# Tuning a minibinder against a Spy/CpxP family chaperone

The target is a Spy/CpxP family protein refolding chaperone from Rivihabitans pingtungensis.

Target sequence: MGHHAMMDPAKVDARLDKLKTDLKLTSAQQGAWQRYAGFVREQAKQHREQFDKMREQTPPAHAPERLERMSEHMQLRMKSLEAMKEETRRFYDGLSESQKATFDQAMPQPRQGKRG

Starting minibinder: SDDDDVLVAKREFEINGNTFTVTALRKGPGRYVVTLTNNDTGESVSVNVTIDEELSEEQVRAILIFKMFEIAAFAAEYNDFLRFFIFPGRRRR

The predicted pose of the binder on its target:
Amino acid sequence: MGHHAMMDPAKVDARLDKLKTDLKLTSAQQGAWQRYAGFVREQAKQHREQFDKMREQTPPAHAPERLERMSEHMQLRMKSLEAMKEETRRFYDGLSESQKATFDQAMPQPRQGKRG
Amino acid sequence: SDDDDVLVAKREFEINGNTFTVTALRKGPGRYVVTLTNNDTGESVSVNVTIDEELSEEQVRAILIFKMFEIAAFAAEYNDFLRFFIFPGRRRR
């Protein structure tokens, strides 16, 4: 059983609510938002499920099997990232220029953003 | 008792502005606990690890460090997911 405090679904919902508010979406954009937000929630749920599965697995005793486990993990991460790229692009392309700027500001740099 | 626990390994790292600590403690013969703690919120997660008592200390340490890495990597990925694909706002302390 996972420790839900670190991966609390309410944190995902709160961040999505904030983004929706900041984007000031039109009526025509609501369907695209619902698709995007639903996808994000599903990915977060899959992440939590994968974490719980990993916690219950006995660590491999030998190095080759540990490398194999790491490779499997990296493959899952790559698959998730590719799906996220597709859904993000689809949502993003329907945004106005000002909405894109808002979305771009919300997306941090890969390492860390410098606070102003 | 917690008095008899032996620290086997400890690492600290930063994810998205939060400091985390991961430890591996020996609870008894072949019994270990790996704990990840968010030092800024006090939230933690632990997992029990049973390791064959016939393995050498070096092999046990390698297994525990791997488990520490697994837990930390999943937590980092979840935090990166929240930052990369959801509005994070300004960085928080």

All structures and outcomes described here are computed predictions, and none has been measured.

## The main helix, its neighbouring strands and the tail

With the starting design as the reference, the first mutant is F66I. Phe66, on the binder's helix, rests against target Pro60, Arg66, Arg69 and Met70. The binder bearing F66I is predicted to stick far worse than the reference. It has no reliable bound arrangement to inspect, but a short, β-branched side chain probably cannot cover the surface that the flat ring spans.

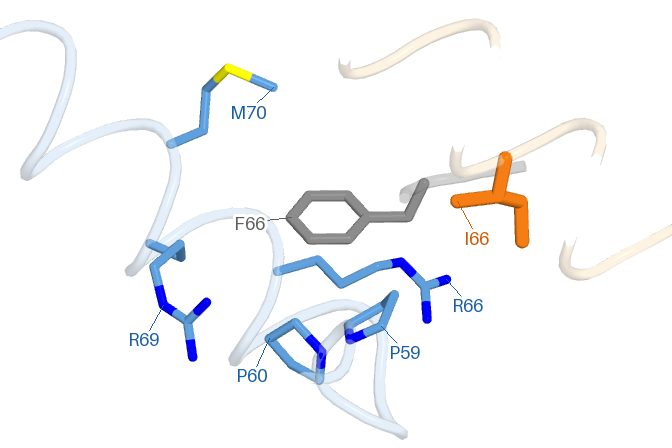
F66I beside target Pro60, Arg66, Arg69 and Met70, with the old side chain in gray, the new one in orange and target residues in blue. Each close-up shows one of several predicted models, with close polar atoms joined by dashes; only those that persist from model to model count as bonds in the text.

E43D+R92P changes Glu43, a strand residue that touches target Ala5 and forms a salt bridge with Lys11, and Arg92, a tail residue with no stable target contact. Introducing the pair is expected to lower binding. Asp43 keeps both contacts and adds target Met6, while Pro92 stays unengaged. Elsewhere, binder Phe81 loses target Val40 and binder Ile86 loses target Leu16. That looser hydrophobic packing may be the cost, though neither mutation can be singled out.

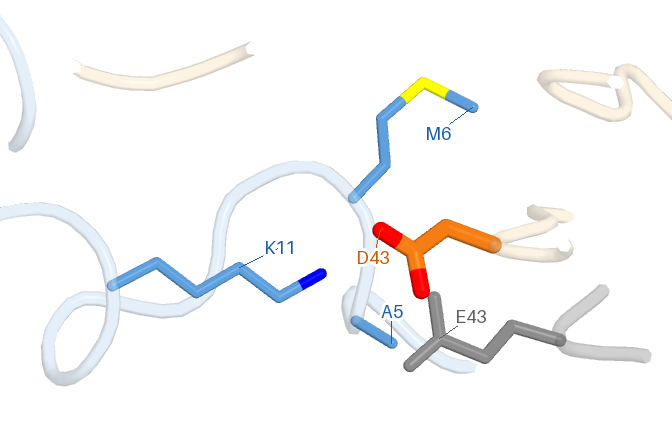
E43D with target Ala5, Met6 and Lys11.

P88R replaces a binder proline just beyond the helix that leans on target Ala106. The predicted binding outlook is neutral. Arg88 only grazes target Arg15, Ala106 and Pro108, which suggests that neither the proline's packing nor its rigidity contributes much.

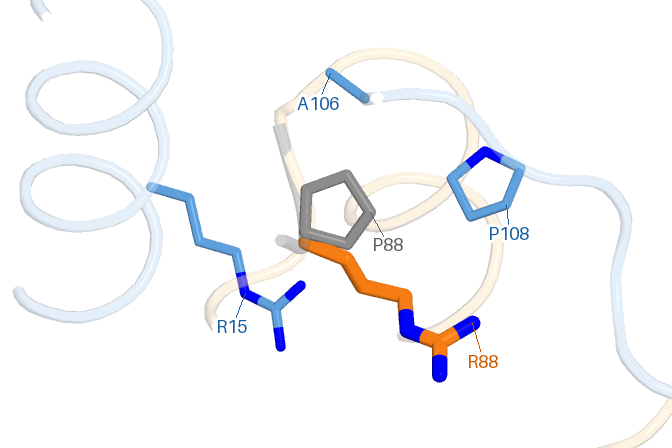
P88R with target Arg15, Ala106 and Pro108.

F20W enlarges a ring on the binder's second strand that just brushes target Met6. The computed binding shows essentially no change. Trp20 sits more fully against that methionine, and binder Val45 now reaches it too, so extra coverage of this spot seems to be worth little.

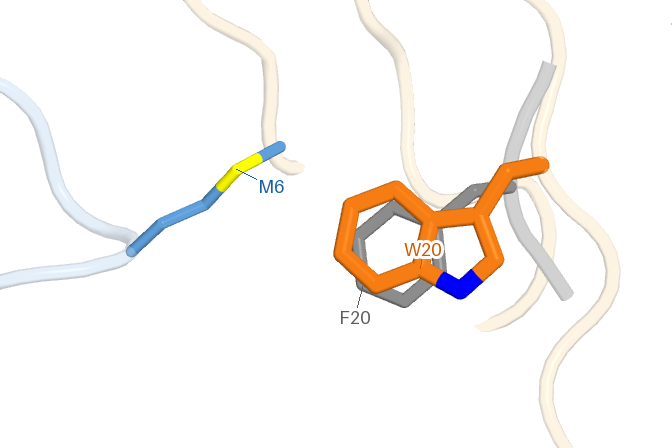
F20W with target Met6.

R92Q removes the charge of binder Arg92, which has no lasting partner on the target. It is predicted to leave binding about the same. Gln92 finds no partner either, and binder Ile86 loses target Arg15 at no evident cost. The arginine looks dispensable, so the earlier double mutant more likely suffers from Asp43 or from proline's constraint on the backbone.

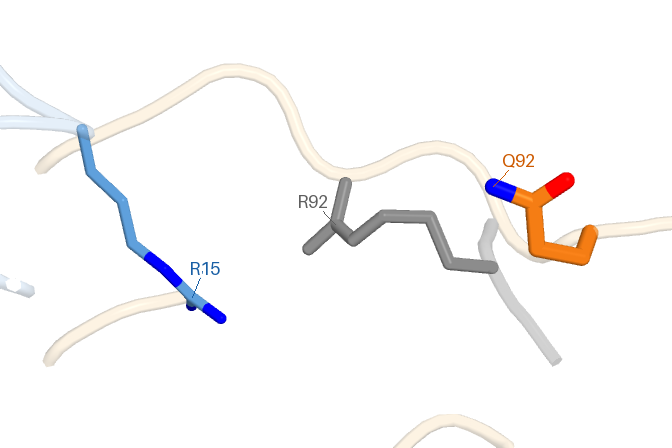
R92Q with target Arg15.

F66L puts leucine in place of the binder ring that spans target Pro60, Arg66, Arg69 and Met70. In this mutant, the modelled interaction is disfavoured, and again no dependable complex emerges. The penalty is milder than with isoleucine, but leucine has no β-branch, so branching cannot be the whole explanation. Both results point to a need for the aromatic face, which suits proline rings and the long side chains of arginine and methionine.

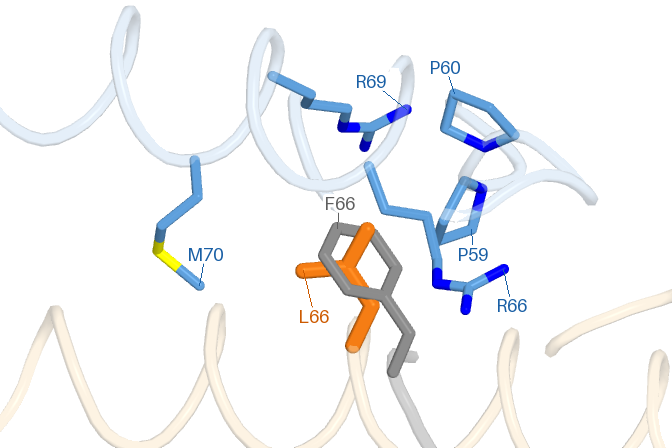
F66L with target Pro60, Arg66, Arg69 and Met70.

## Along the contact face of the helix

F74W alters the middle of the binder's helix, where Phe74 lies among target Gln50, Phe51, Met54 and His73. The mutant is predicted to stick about as well as the reference. Trp74 keeps target Phe51 and Met54, and trades the other two for Met7 and a hydrogen bond to the His47 backbone. Binder Val47 gains target Phe51, while binder Ser46 loses its backbone hydrogen bond to target Arg55. The gains and losses plausibly cancel.

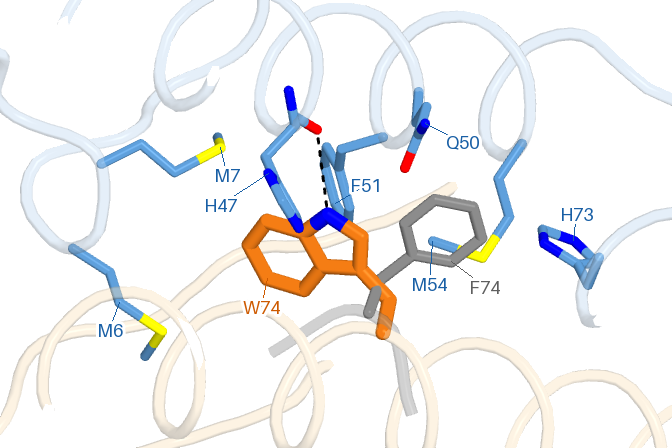
F74W with target Met7, His47, Gln50, Phe51, Met54 and His73.

K67R+E77W changes two charged helix residues. Binder Lys67 hydrogen-bonds to the backbone of target Met54 and Gln57 and touches Pro59. Binder Glu77 lies against target His47 and Arg77, forming a salt bridge with the latter. Introducing both mutations is expected to raise binding, and this mutant becomes the reference.

Arg67 keeps the lysine's contacts and adds packing against target Met54, despite sitting near the like charge of target Arg69. Trp77 gives up the salt bridge but stays on target His47 and Arg77 and reaches Leu81. New hydrogen bonds link binder Glu70 to target His73 and the backbone of binder Phe74 to target His47. Broader packing and added hydrogen bonding may outweigh the lost ion pair, though each mutation's share is unknown.

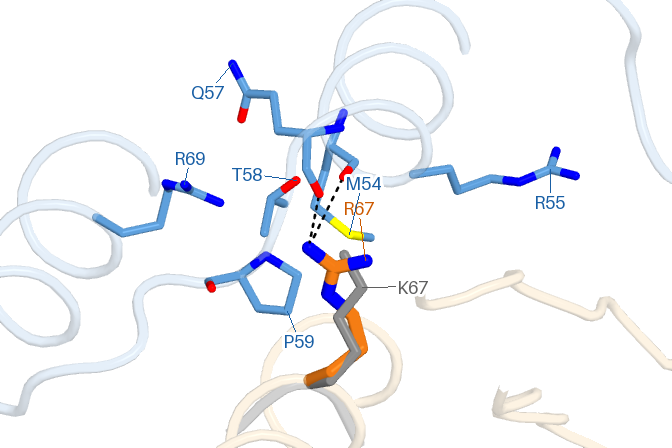
K67R with target Met54, Gln57, Pro59 and Arg69.

R67L replaces the new binder arginine, which bonds to the backbone of target Met54 and Gln57 and lies along Met54 and Pro59. The predicted binding outlook is strongly negative, and the binder cannot be placed on the target with confidence. Leucine removes any repulsion from target Arg69, but its side chain is shorter and cannot donate hydrogen bonds. Reaching the backbone carbonyls where the target's helix ends appears to matter much more.

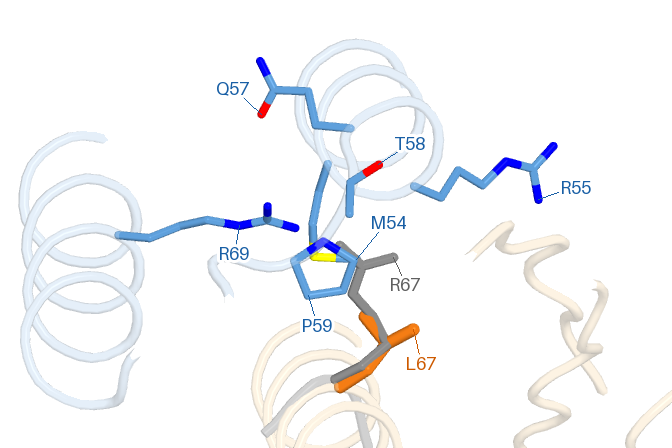
R67L with target Met54, Gln57, Pro59 and Arg69.

I86L is at the C-terminal end of the binder's helix, where Ile86 touches target Arg15 and Leu16. No real change in binding is computed. Leu86 keeps both and adds target Val12 and Val40, and the backbone of binder Phe85 bonds to target Tyr36. The starting design makes these same contacts with isoleucine, so the two isomers look interchangeable here.

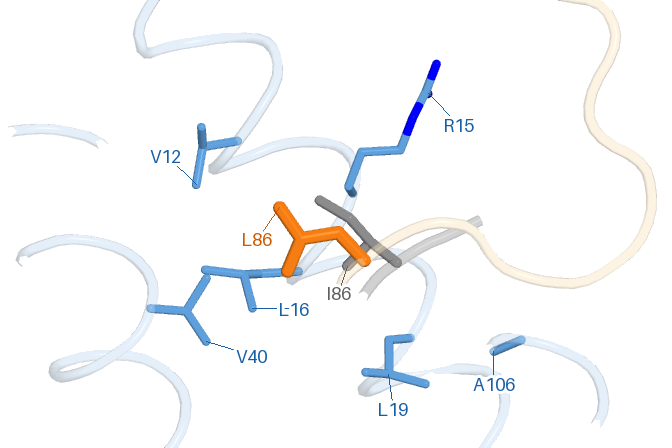
I86L with target Val12, Arg15, Leu16 and Val40.

F74M removes the ring from binder Phe74, which in this reference contacts target His47, Gln50, Phe51, Met54 and His73. It is predicted to leave binding roughly unchanged. Met74 retains all but His47, and binder Ile71 picks up target Met54. Taken with F74W, this suggests that the site needs hydrophobic bulk and reach, with or without a ring.

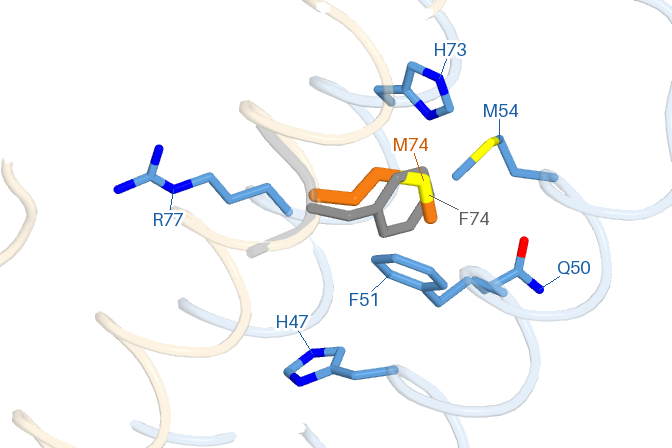
F74M with target His47, Gln50, Phe51, Met54 and His73.

## The target's N-terminal segment and Pro59 loop

Y78E puts an acid in place of a tyrosine on the binder's helix that rests on target Met7 and His47. The modelled interaction is favoured in this mutant, so Y78E joins K67R+E77W in the reference.

Glu78 hydrogen-bonds to target His4 and the Met7 backbone, and nestles against His4, Met6 and Met7. Binder Ser44 now pairs backbone to backbone with target Gly2 and His4, and binder Glu43 also bonds to that histidine. Binder Leu36 and Glu43 let go of target Met6 and Ala5, respectively. A carboxylate is a good acceptor for exposed backbone NH groups, and it probably helps settle the target's N-terminal segment alongside the binder's fourth strand.

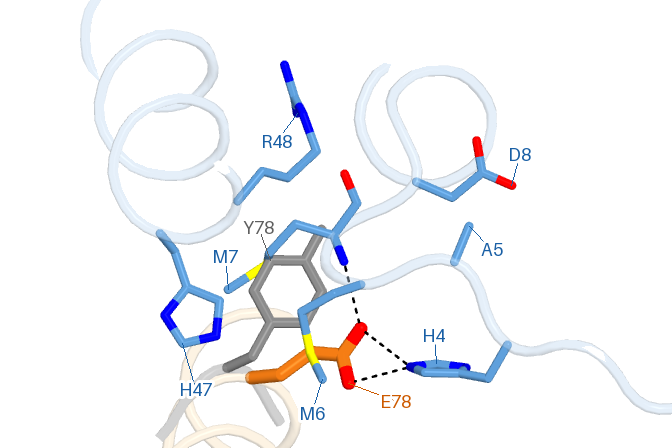
Y78E with target His4, Met6, Met7 and His47.

R67F+G89A replaces binder Arg67, with its bonds to the backbone of target Met54 and Gln57, and a tail glycine that has no stable contact. The binder bearing both is predicted to stick worse than the reference. Phe67 still covers target Met54 and Pro59 but makes neither hydrogen bond, and Ala89 remains unengaged. Binder Phe66 loses target Pro60, and binder Glu43 and Ser44 lose their bonds to target His4 and Gly2, although binder Phe84 gains target Pro108. Given R67L, the missing donor is the likelier cause, but G89A is not tested alone.

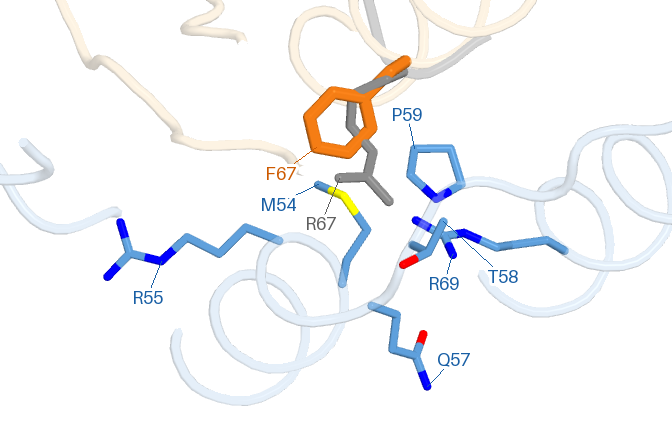
R67F with target Met54, Gln57, Pro59 and Arg69.

## The two ends of the helix

F85L shrinks a binder residue near the helix's C-terminus, currently against target Arg15, Leu16 and Val40. Introducing it is expected to leave binding intact. Leu85 contacts target Tyr36 instead, so this region seems able to accommodate a hydrophobic side chain in more than one way. The reference keeps phenylalanine.

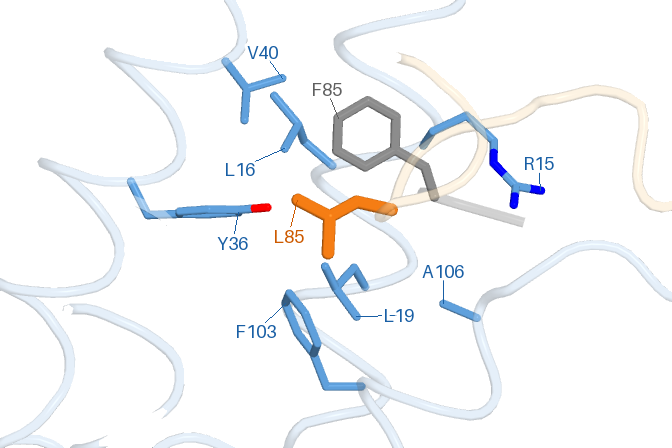
F85L with target Arg15, Leu16, Tyr36 and Val40.

I63M lies toward the other end of the helix, where binder Ile63 touches target Pro59 and Ala61. The predicted binding outlook is positive, and I63M is carried into the reference. Met63 has the same partners, while binder Phe69 gains target Met70. The bonds from binder Glu43 and Ser44 to the target's N-terminal segment drop out. A flexible, unbranched side chain may let the helix seat better against the loop, but the contacts alone do not clearly explain the gain.

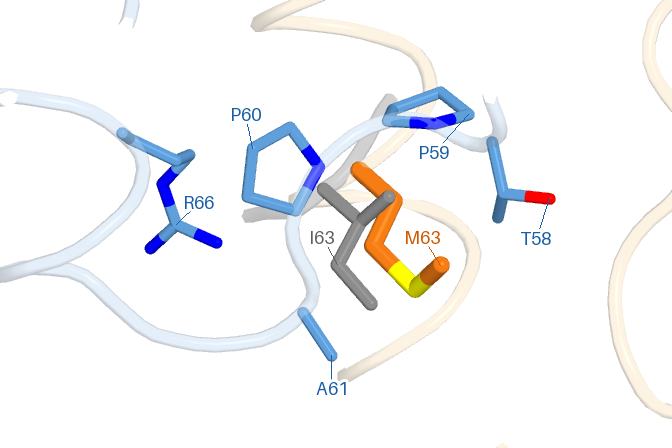
I63M with target Pro59, Pro60 and Ala61.

F85L now comes up in the Met63 background, where binder Phe85 rests on target Met84. The computed binding is again about the same. Leu85 moves to target Val40, binder Glu43, Ser44 and Glu78 regain hydrogen bonds with target His4, and binder Ile71 loses target Phe51. Position 85 keeps changing partners between models, which argues against a specific pocket.

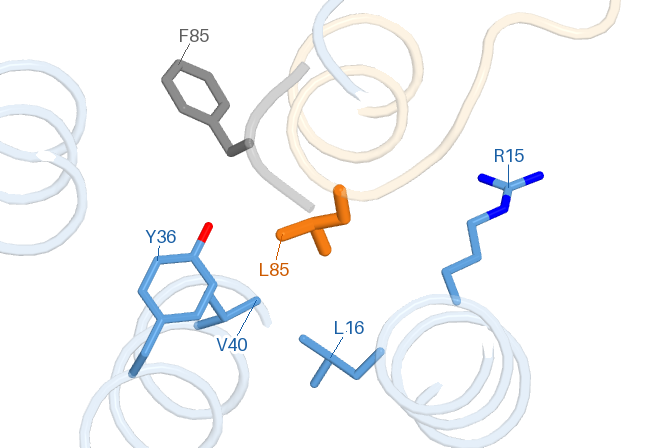
F85L with target Arg15, Leu16, Tyr36 and Val40, the old binder superimposed on the new pose.

## The helix centre and the second strand

R67E+F74I reverses the charge of the binder residue that bonds to the backbone of target Met54 and Gln57. It also replaces the ring lying among target His47, Gln50, Phe51, Met54 and His73. The pair is predicted to weaken binding greatly, leaving no trustworthy bound structure. Glu67 cannot donate to carbonyls and may repel them, even with target Arg69 nearby. That fits the other mutants at position 67, but the short, branched Ile74 could also contribute.

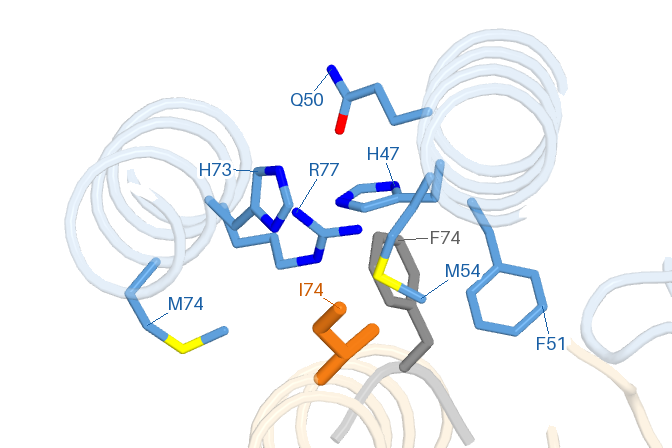
F74I with target His47, Gln50, Phe51, Met54 and His73.

N18Q lengthens an amide on the binder's second strand that makes no consistent target contact. The modelled interaction is essentially unaffected, and Gln18 likewise stays off the target. Backbone hydrogen bonds form from binder Gly42 and Ser44 to the target's N-terminal segment, while binder Val47 and Ile71 lose target Phe51. These shifts have no evident link to the mutation, which is not kept.

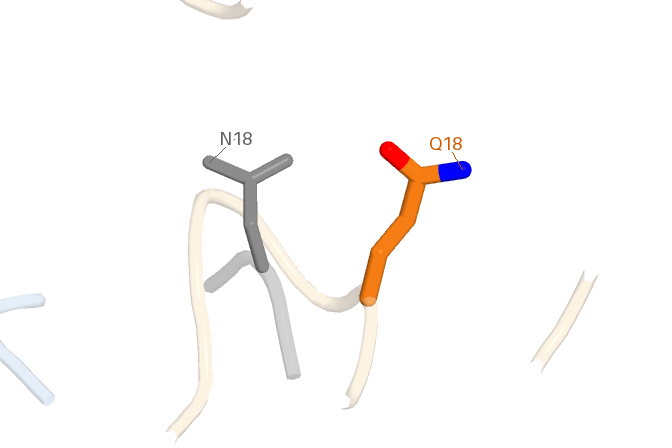
N18Q with the old binder superimposed on the new pose and no target residue near enough to draw.

## The interface as a whole

The best design carries I63M+K67R+E77W+Y78E. It has a confidently modelled interface and is predicted to bind far better than the starting design.

Its sequence: SDDDDVLVAKREFEINGNTFTVTALRKGPGRYVVTLTNNDTGESVSVNVTIDEELSEEQVRAMLIFRMFEIAAFAAWENDFLRFFIFPGRRRR

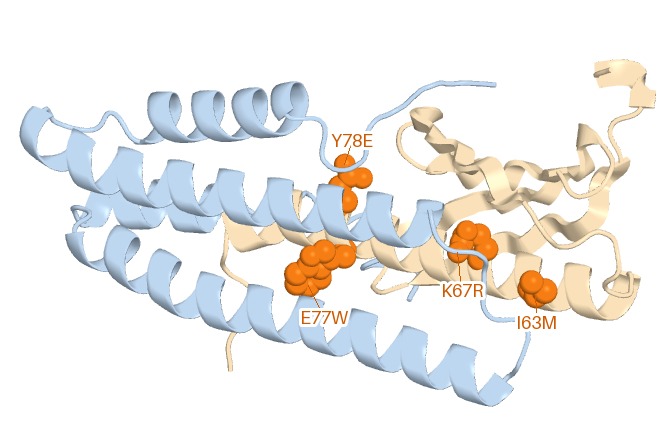
The final complex, with the target in pale blue, the binder in pale orange and the side chains that differ from the start as orange spheres.

Against this target, the predictions favour a long, largely hydrophobic helix face with well-placed polar groups. The clearest demands lie around the target's Pro59 loop: an aromatic ring at binder position 66, and a long hydrogen-bond donor such as arginine or lysine at 67 to reach the backbone of target Met54 and Gln57. Methionine is preferred to isoleucine at 63. Further along the binder, the predictions favour tryptophan at 77, tested only together with Arg67, and glutamate at 78 to engage the target's N-terminal backbone.

Binder position 74 accepts phenylalanine, tryptophan or methionine, and leucine serves about as well as the original residues at 85 and 86. The mutations tried on the second strand and in the tail offer no predicted gain. The substitutions to avoid are branched aliphatic residues at 66, nonpolar or acidic ones at 67, and the E43D+R92P combination.